Shaping a minibinder for TfoX

The target is the competence protein TfoX from Bradyrhizobium, or possibly one domain of it. The site is a group of strands and their connecting loops, with a helix alongside, offering aromatic, aliphatic and positively charged side chains.

Target sequence: MDRDFLIDLFADFGPVTIRKMFSGFGISADGTNFALALRAGLYFRADEQTIPQFEAEGSTPFQYQTRAKTVTVNSYWQLPARLFDDSEELAEWARAALAAAQRAALRKRPKVGKAAKAVAKRPAPKRKPAKRNARA

Starting minibinder, 89 residues: SISNSPPVKAFEELFLRVRREMEAFLSGSGPGQFDEEAAYRELKAVIVAGDLSPEDVRAVYEAHAPSGLKPMVAALIRAAAEHRARRAQ

Folding the sequences together gives this model.
Amino acid sequence: MDRDFLIDLFADFGPVTIRKMFSGFGISADGTNFALALRAGLYFRADEQTIPQFEAEGSTPFQYQTRAKTVTVNSYWQLPARLFDDSEELAEWARAALAAAQRAALRKRPKVGKAAKAVAKRPAPKRKPAKRNARA
Amino acid sequence: SISNSPPVKAFEELFLRVRREMEAFLSGSGPGQFDEEAAYRELKAVIVAGDLSPEDVRAVYEAHAPSGLKPMVAALIRAAAEHRARRAQ
Repeated sequence: MDRDFLIDLFADFGPVTIRKMFSGFGISADGTNFALALRAGLYFRADEQTIPQFEAEGSTPFQYQTRAKTVTVNSYWQLPARLFDDSEELAEWARAALAAAQRAALRKRPKVGKAAKAVAKRPAPKRKPAKRNARA
Repeated sequence: SISNSPPVKAFEELFLRVRREMEAFLSGSGPGQFDEEAAYRELKAVIVAGDLSPEDVRAVYEAHAPSGLKPMVAALIRAAAEHRARRAQ
């Protein structure tokens, strides 16, 4: 993927800023990075609100190797391949990725008395219904 | 293994800071940008100032680096080799 391809890919989403990296490209809108174009594919920022739609498409999170282990980056999930041919739906997914990135930014901003909202209390994932609620 | 010399330790400390910044960016801890070009320039300046060998740079990378920094580290190893070749002229 090169810069011109990425600009065209996001045409229905709107203007993006593309920064060259040694590993590929970082893709931003409104000053917020929401996607990474890497050798392994195009990855969109994701969070608990959007991960289910990636899972429904059989997508996976970005992974990389260190000497000790494989690290899973749960905040970036691979764009389903079918969306490369559907710029209008891709734009919807891109807007959701930007929103996820913006939600993360609001949680990161230092505030007096603000606690991290990493809700770690979850049930064992039980297939209680098709609509899975992984909250314990 | 990583040398205990002060210039190599300075490089290692900066590399670990850069790695933490990249990991924070990837973990989704905010909308922040990871400025890989700025990180490269800072790391290269430390390599040159401390006259680090390509082997020193490689040792720090292999002890600490995730694969996401591999292309940048390859460039740093080349920069160390080029700097030393110029000194030997």

Every structure here is a computer prediction, and every effect on binding is judged from those models, with nothing measured. Each mutant is made from the working design, the best so far, and compared with it. All mutations are in the binder.

What happens with Glu36Asn? In the binder's second helix, Glu36 rests against target Met21 and Phe22 and hydrogen bonds to the Phe22 backbone. The mutant ranks lower, and the model cannot place it reliably. Asparagine is shorter and uncharged, so it may struggle to hold that loop in this setting.

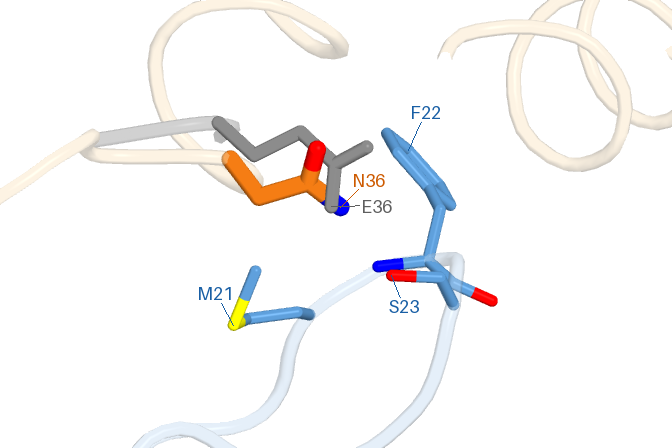
Glu36Asn beside target Met21, Phe22 and Ser23, with the old side chain gray, the new one orange and the target's residues blue. Dashes in these pictures mark polar contacts in a single prediction; a bond that most other predictions lack is treated as absent in the text.

How does Met22Lys + Glu36Lys fare? Binder Met22, in the first helix, has no consistent partner, while Glu36 holds the target's Met21 and Phe22. Predicted binding is reduced, and the docking is uncertain. Added positive charge may be unwelcome near target Arg19 and Lys20, though the two mutations cannot be judged separately.

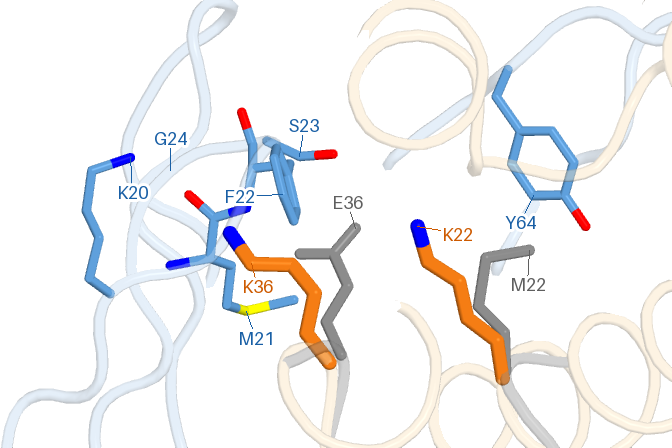
Met22Lys + Glu36Lys laid onto the earlier design's pose, near target Lys20, Met21, Phe22 and Tyr64.

What does Pro71Leu do? Pro71, in the binder's fourth helix, lies against target Phe22 and Ser23. The mutant ranks about the same and is not kept. Leucine touches only Ser23, and binder Ser67 loses its hydrogen bonds to the target's Gln65 backbone. The contacts do not explain why these losses cost so little.

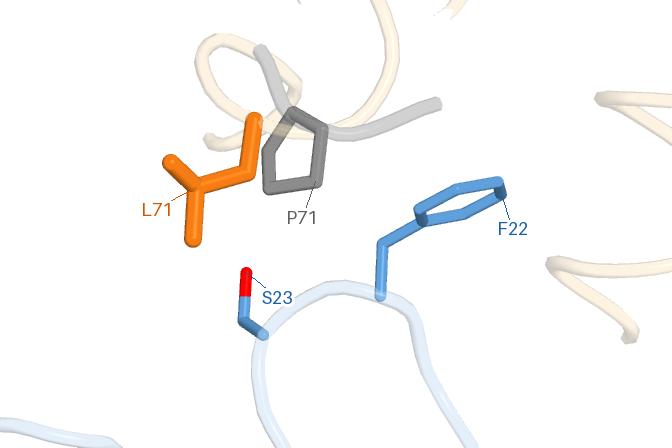
Pro71Leu next to target Phe22 and Ser23.

Would Glu36Phe change the picture? It puts an aromatic ring in place of the glutamate that meets target Met21 and Phe22. This mutant is expected to be a weaker binder, and no dependable complex emerges. The neighbors are hydrophobic, but phenylalanine's side chain cannot hydrogen bond to the target backbone, which may matter more.

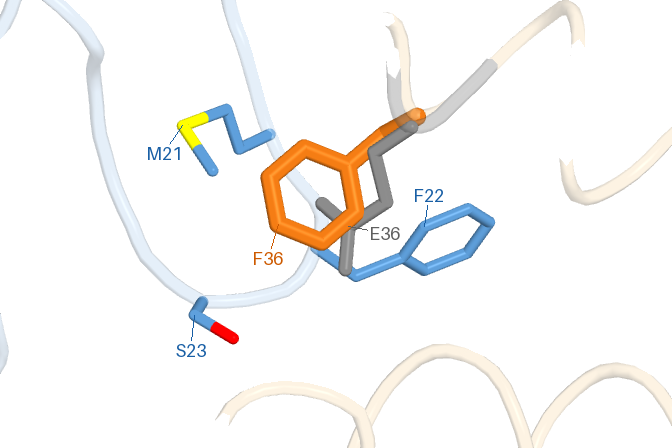
Glu36Phe laid onto the earlier design's pose, by target Met21, Phe22 and Ser23.

What about Gln33Leu, in the loop between the binder's first two helices? Gln33 only grazes target Arg19, Ser28, Gly31, Thr32 and Asn33. The mutant scores below the working design, with no trustworthy placement. That patch is largely polar and probably offers leucine little.

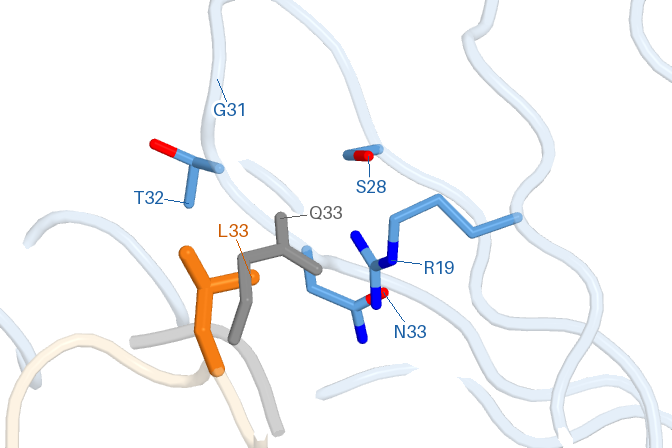
Gln33Leu among target Arg19, Ser28, Gly31, Thr32 and Asn33.

How does Glu36Tyr compare? Again the glutamate against target Met21 and Phe22 is replaced, now by a ring with a hydroxyl. By the model, the mutant is less likely to bind, and its position is unresolved. Tyrosine can hydrogen bond, but its rigid ring may put the hydroxyl in the wrong place.

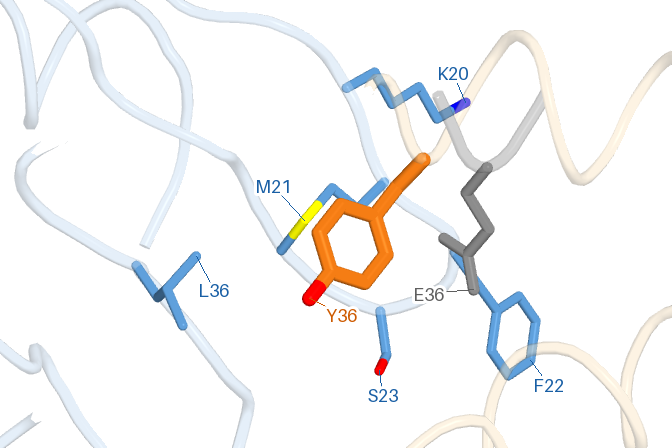
Glu36Tyr near target Lys20, Met21, Phe22 and Ser23.

What follows from Gly32Asp? This binder loop glycine just brushes target Asn33. Predicted binding is greatly improved, and the mutant becomes the working design. Asp32 forms a salt bridge with target Lys108 and leans on Thr32. Binder Met22 now meets target Phe22 and Tyr64, and binder Phe25 reaches Met21, while binder Glu36, Tyr40 and Pro71 stop packing against Phe22. The new charge pair probably anchors the loop and helps the first helix settle.

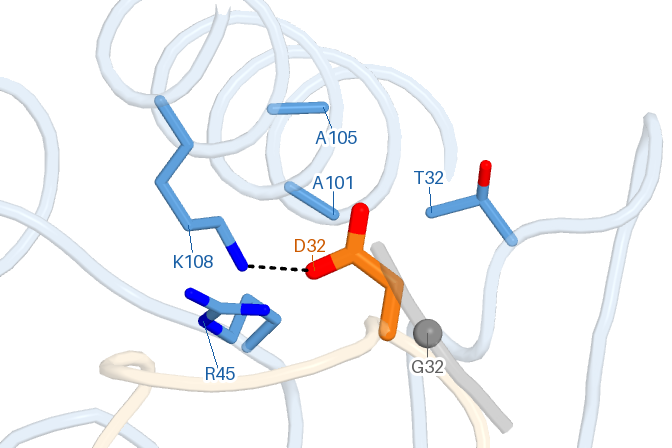
Gly32Asp with target Thr32, Arg45, Ala101 and Lys108.

With Asp32 present, what does Glu36Asn do? Glu36 now touches target Met21 and still bonds to the Phe22 backbone. The mutant scores below the working design. Asparagine keeps both contacts and adds target Lys20. Binder Pro71 gains target Ser23, but binder Leu69 loses Phe22. That lost hydrophobic contact may contribute, though the contacts give no clear explanation.

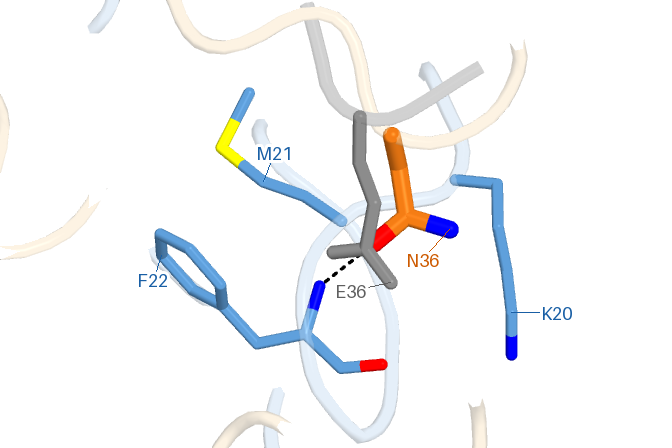
Glu36Asn beside target Lys20, Met21 and Phe22.

What comes of Leu26Met + Glu62Gln? Leu26, in the binder's first helix, nestles against target Phe22, Tyr64 and Val73, with a backbone hydrogen bond to Ser75. Glu62, in the third helix, bonds through its backbone to target Arg67. The mutant ranks far lower and finds no reliable fit. Flexible methionine may fill leucine's place poorly, but neither mutation is tested alone.

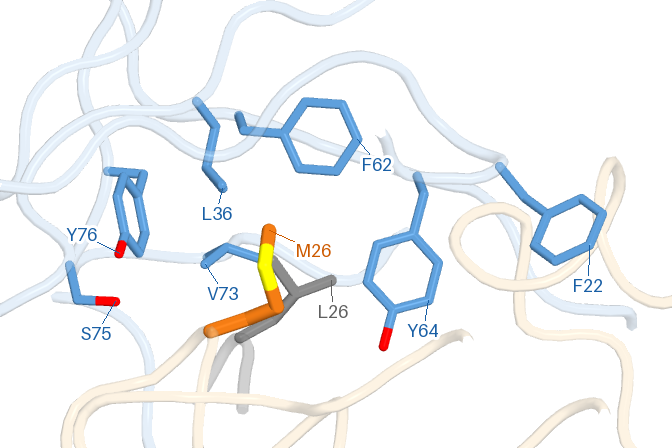
Leu26Met among target Phe22, Tyr64, Val73 and Ser75.

How does the first helix take Phe25Tyr + Ser27Phe? Binder Phe25 sits against target Met21, Phe22, Asn33 and Leu36, while Ser27 skims Ser75. The mutant is expected to be a much weaker binder, and the model cannot settle on a complex. Both mutations add bulk, so either could crowd the interface.

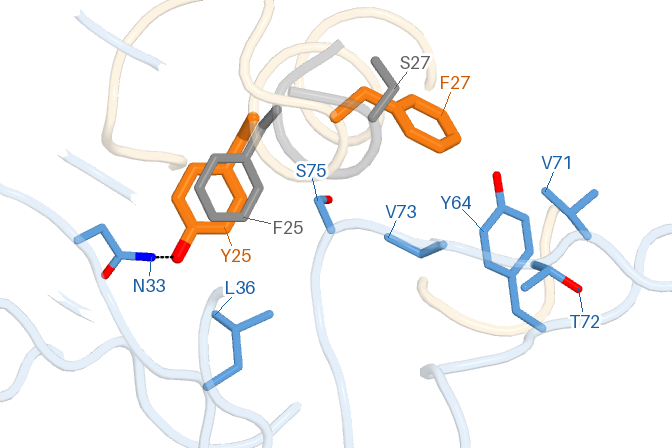
Phe25Tyr + Ser27Phe near target Asn33, Leu36, Val73 and Ser75.

What is the effect of Phe34Gln? From the binder's loop, Phe34 presses against target Met21 and Phe22. Predicted binding is sharply reduced, leaving the arrangement in doubt. A polar amide is probably a poor substitute for a ring covering those hydrophobic side chains.

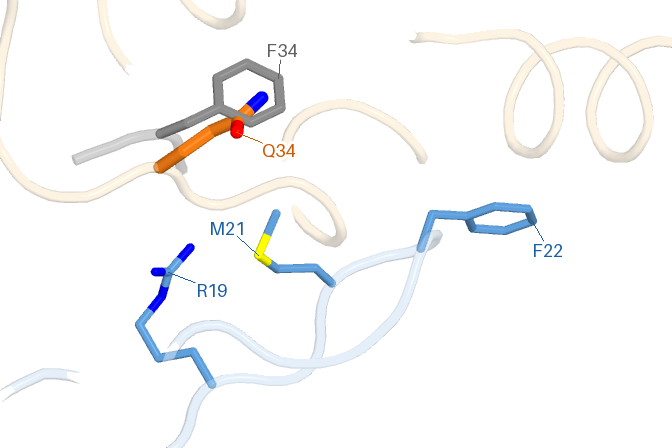
Phe34Gln beside target Arg19, Met21 and Phe22.

Where does Glu36Arg land? It reverses the charge of the residue touching target Met21 and bonding to the Phe22 backbone. The mutant scores far below the working design and cannot be docked with any certainty. Arginine's length, and its positive charge near target Lys20, are both plausible causes.

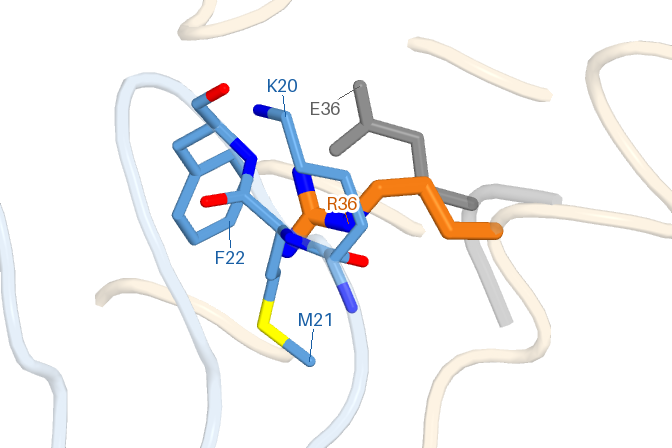
Glu36Arg laid onto the earlier design's pose, by target Lys20, Met21 and Phe22.

And Gln33Asp? Binder Gln33 by now hydrogen bonds to target Arg19, Ser28 and the Gly31 backbone. The mutant is expected to be a stronger binder and is carried forward. Asp33 trades those bonds for a salt bridge with Arg19, while binder Phe25 gains target Tyr76 and Asp32 gains Ala101. A negative charge seems to suit this patch better than either glutamine or leucine.

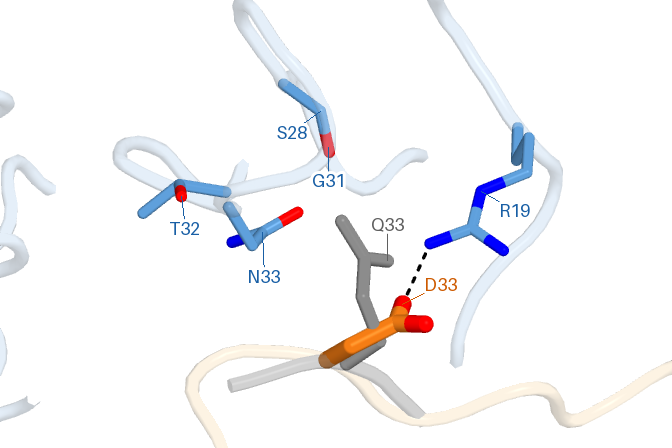
Gln33Asp with target Arg19, Ser28, Gly31 and Asn33.

What does Pro66Val + Gly68Val bring? Pro66, in the loop before the binder's fourth helix, touches target Tyr64, and Gly68, in that helix, scarcely reaches Phe22. The mutant ranks higher, and both mutations join the working design. Val66 keeps Tyr64, while Val68 fits against target Phe62 and Tyr64 and makes a backbone hydrogen bond to Ser23.

Elsewhere, binder Glu23 takes up Tyr64 and Glu36 regains its packing with Phe22, as binder Met22 loses both aromatics and Phe25 loses Met21. Filling the space beside the target's rings is a plausible benefit, but the credit belongs to the pair.

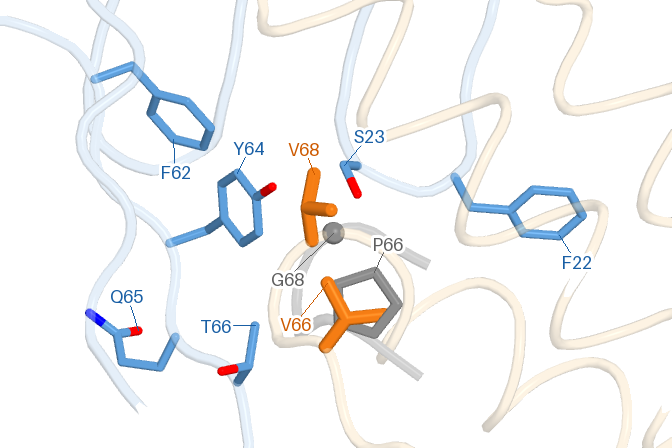
Pro66Val + Gly68Val against target Phe22, Ser23, Phe62 and Tyr64.

What if Phe25Gly removes a side chain altogether? Binder Phe25 currently lies against target Asn33 and Leu36. Predicted binding is essentially unchanged, so phenylalanine stays. Glycine makes no lasting contact, and binder Asp32 loses its bridge to Lys108 and Ser67 a hydrogen bond to Gln65. However, binder Leu26 picks up target Tyr76, and binder Asp33 bonds to target Asn33. These neighbors may make up for the missing ring.

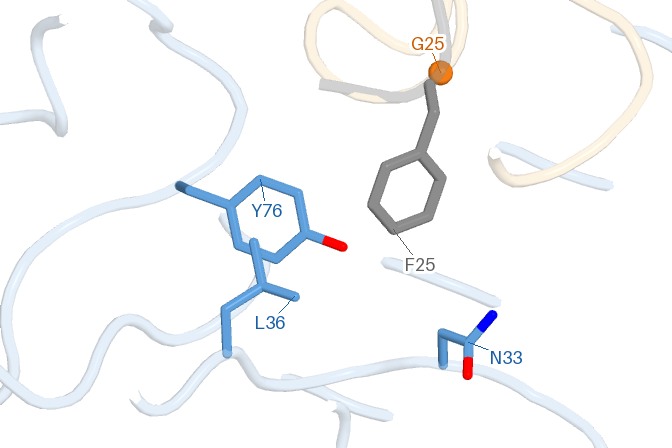
Phe25Gly near target Asn33, Leu36 and Tyr76.

How does Glu62Val turn out? Binder Glu62 meets target Arg67 through a backbone hydrogen bond. The mutant scores about level with the working design and is set aside. Valine makes the same bond, suggesting that the main chain does the work here.

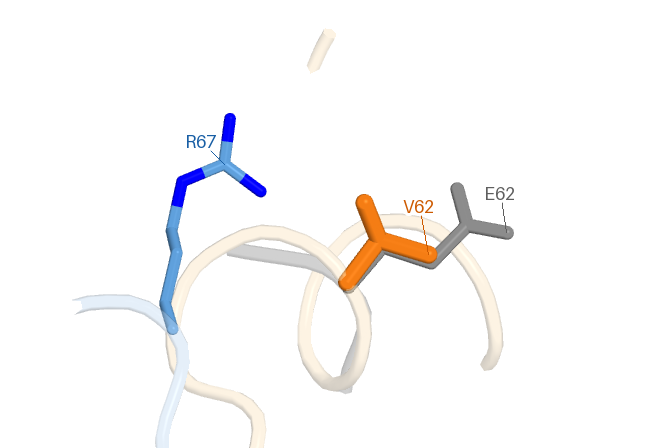
Glu62Val next to target Arg67.

What happens on making Leu26Gln? Binder Leu26 is tucked against target Tyr64 and Val73, its backbone bonded to Ser75. The model finds this mutant far less likely to bind and gives it no credible placement. A polar amide probably sits badly in this hydrophobic spot. Together with the tolerance for Val62, this hints that position 26 was the trouble in Leu26Met + Glu62Gln, without proving it.

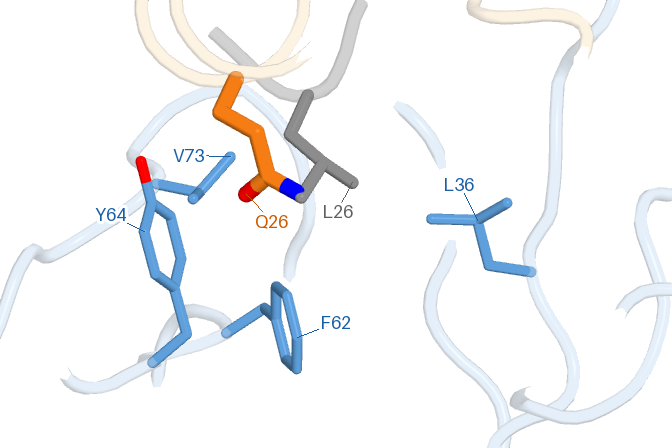
Leu26Gln among target Leu36, Phe62, Tyr64 and Val73.

What does Glu36Asn do now that Asp33, Val66 and Val68 are present too? Glu36 touches target Phe22 and hydrogen bonds to its backbone. Predicted binding is improved, and the mutation is kept. Asn36 preserves the bond and lies against target Lys20 and Met21. Binder Met22 recovers target Phe22 and Tyr64, and Phe25 recovers Met21, while binder Glu23 leaves Tyr64 and Tyr40 leaves Phe22.

Asparagine's own contacts match those it made when it ranked lower in the design with Asp32 alone. The difference therefore seems to lie in its surroundings, where the shorter side chain may now let the first helix sit better.

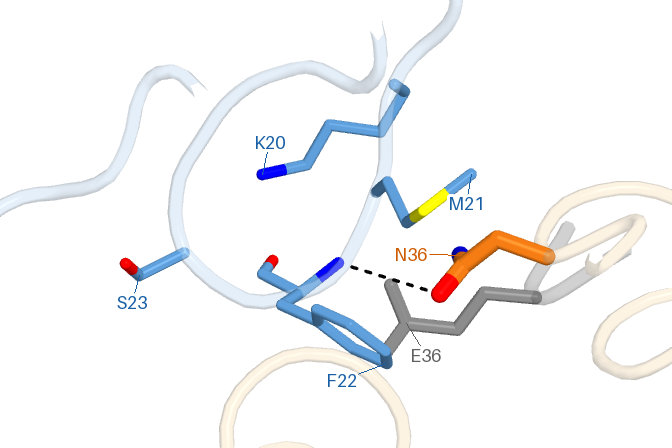
Glu36Asn with target Lys20, Met21, Phe22 and Ser23.

How does Phe25Met + Asp33Tyr perform? Binder Phe25 spans target Met21, Phe22, Asn33, Leu36 and Tyr76, and binder Asp33 pairs with Arg19. The mutant ranks lower. Met25 keeps all those partners but Asn33, while Tyr33 touches Met21 and forms no salt bridge. Binder Asp32 also loses a bridge to target Arg45, and binder Met22 loses Tyr64. Despite some new contacts from Asp32 and Asn36, the lost charge pairs may explain the drop, though neither mutation is isolated.

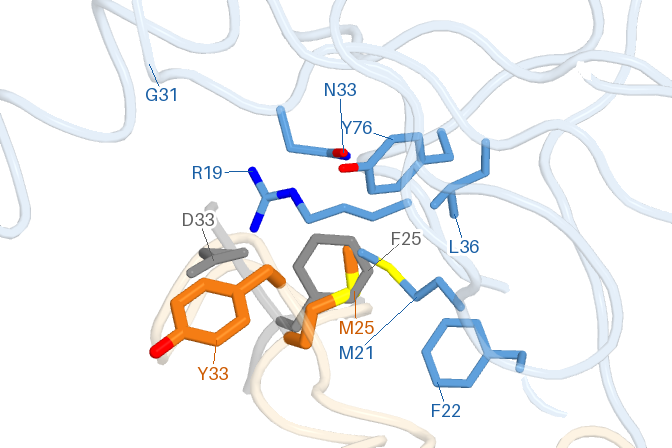
Phe25Met + Asp33Tyr near target Arg19, Met21, Phe22, Leu36 and Tyr76.

The best design overall carries Gly32Asp + Gln33Asp + Glu36Asn + Pro66Val + Gly68Val. It ranks far higher than the start, and the model is confident of its interface.

Final sequence: SISNSPPVKAFEELFLRVRREMEAFLSGSGPDDFDNEAAYRELKAVIVAGDLSPEDVRAVYEAHAVSVLKPMVAALIRAAAEHRARRAQ

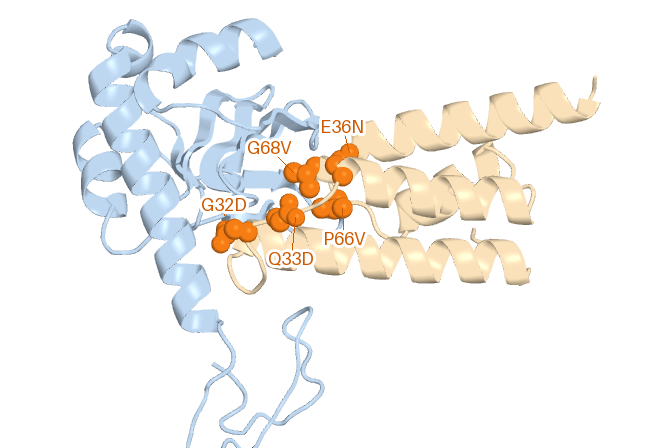
The whole final complex, with the target pale blue, the binder pale orange and the side chains that differ from the start as orange spheres.

The predictions favor a binder that covers the target's Met21, Phe22, Phe62, Tyr64 and Val73 with hydrophobic side chains. Leu26 and Phe34 appear central, supported by binder Met22, Leu69, Pro71 and the Val66 and Val68 pair. Phe25 makes broad contact, yet proves dispensable in one setting. Beside this core, the models favor aspartates at binder positions 32 and 33, the first facing target Arg45 and Lys108 and the second Arg19.

Binder position 36 does best with a modestly sized polar side chain that bonds to the target's Phe22 backbone, either glutamate or asparagine depending on the rest of the design. Binder residues 62, 65 and 67 hold target Gln65 and Arg67 largely through the backbone, and position 62 tolerates valine. The predictions argue against aromatic or positive residues at 36, glutamine at 26 or 34, and leucine at 33.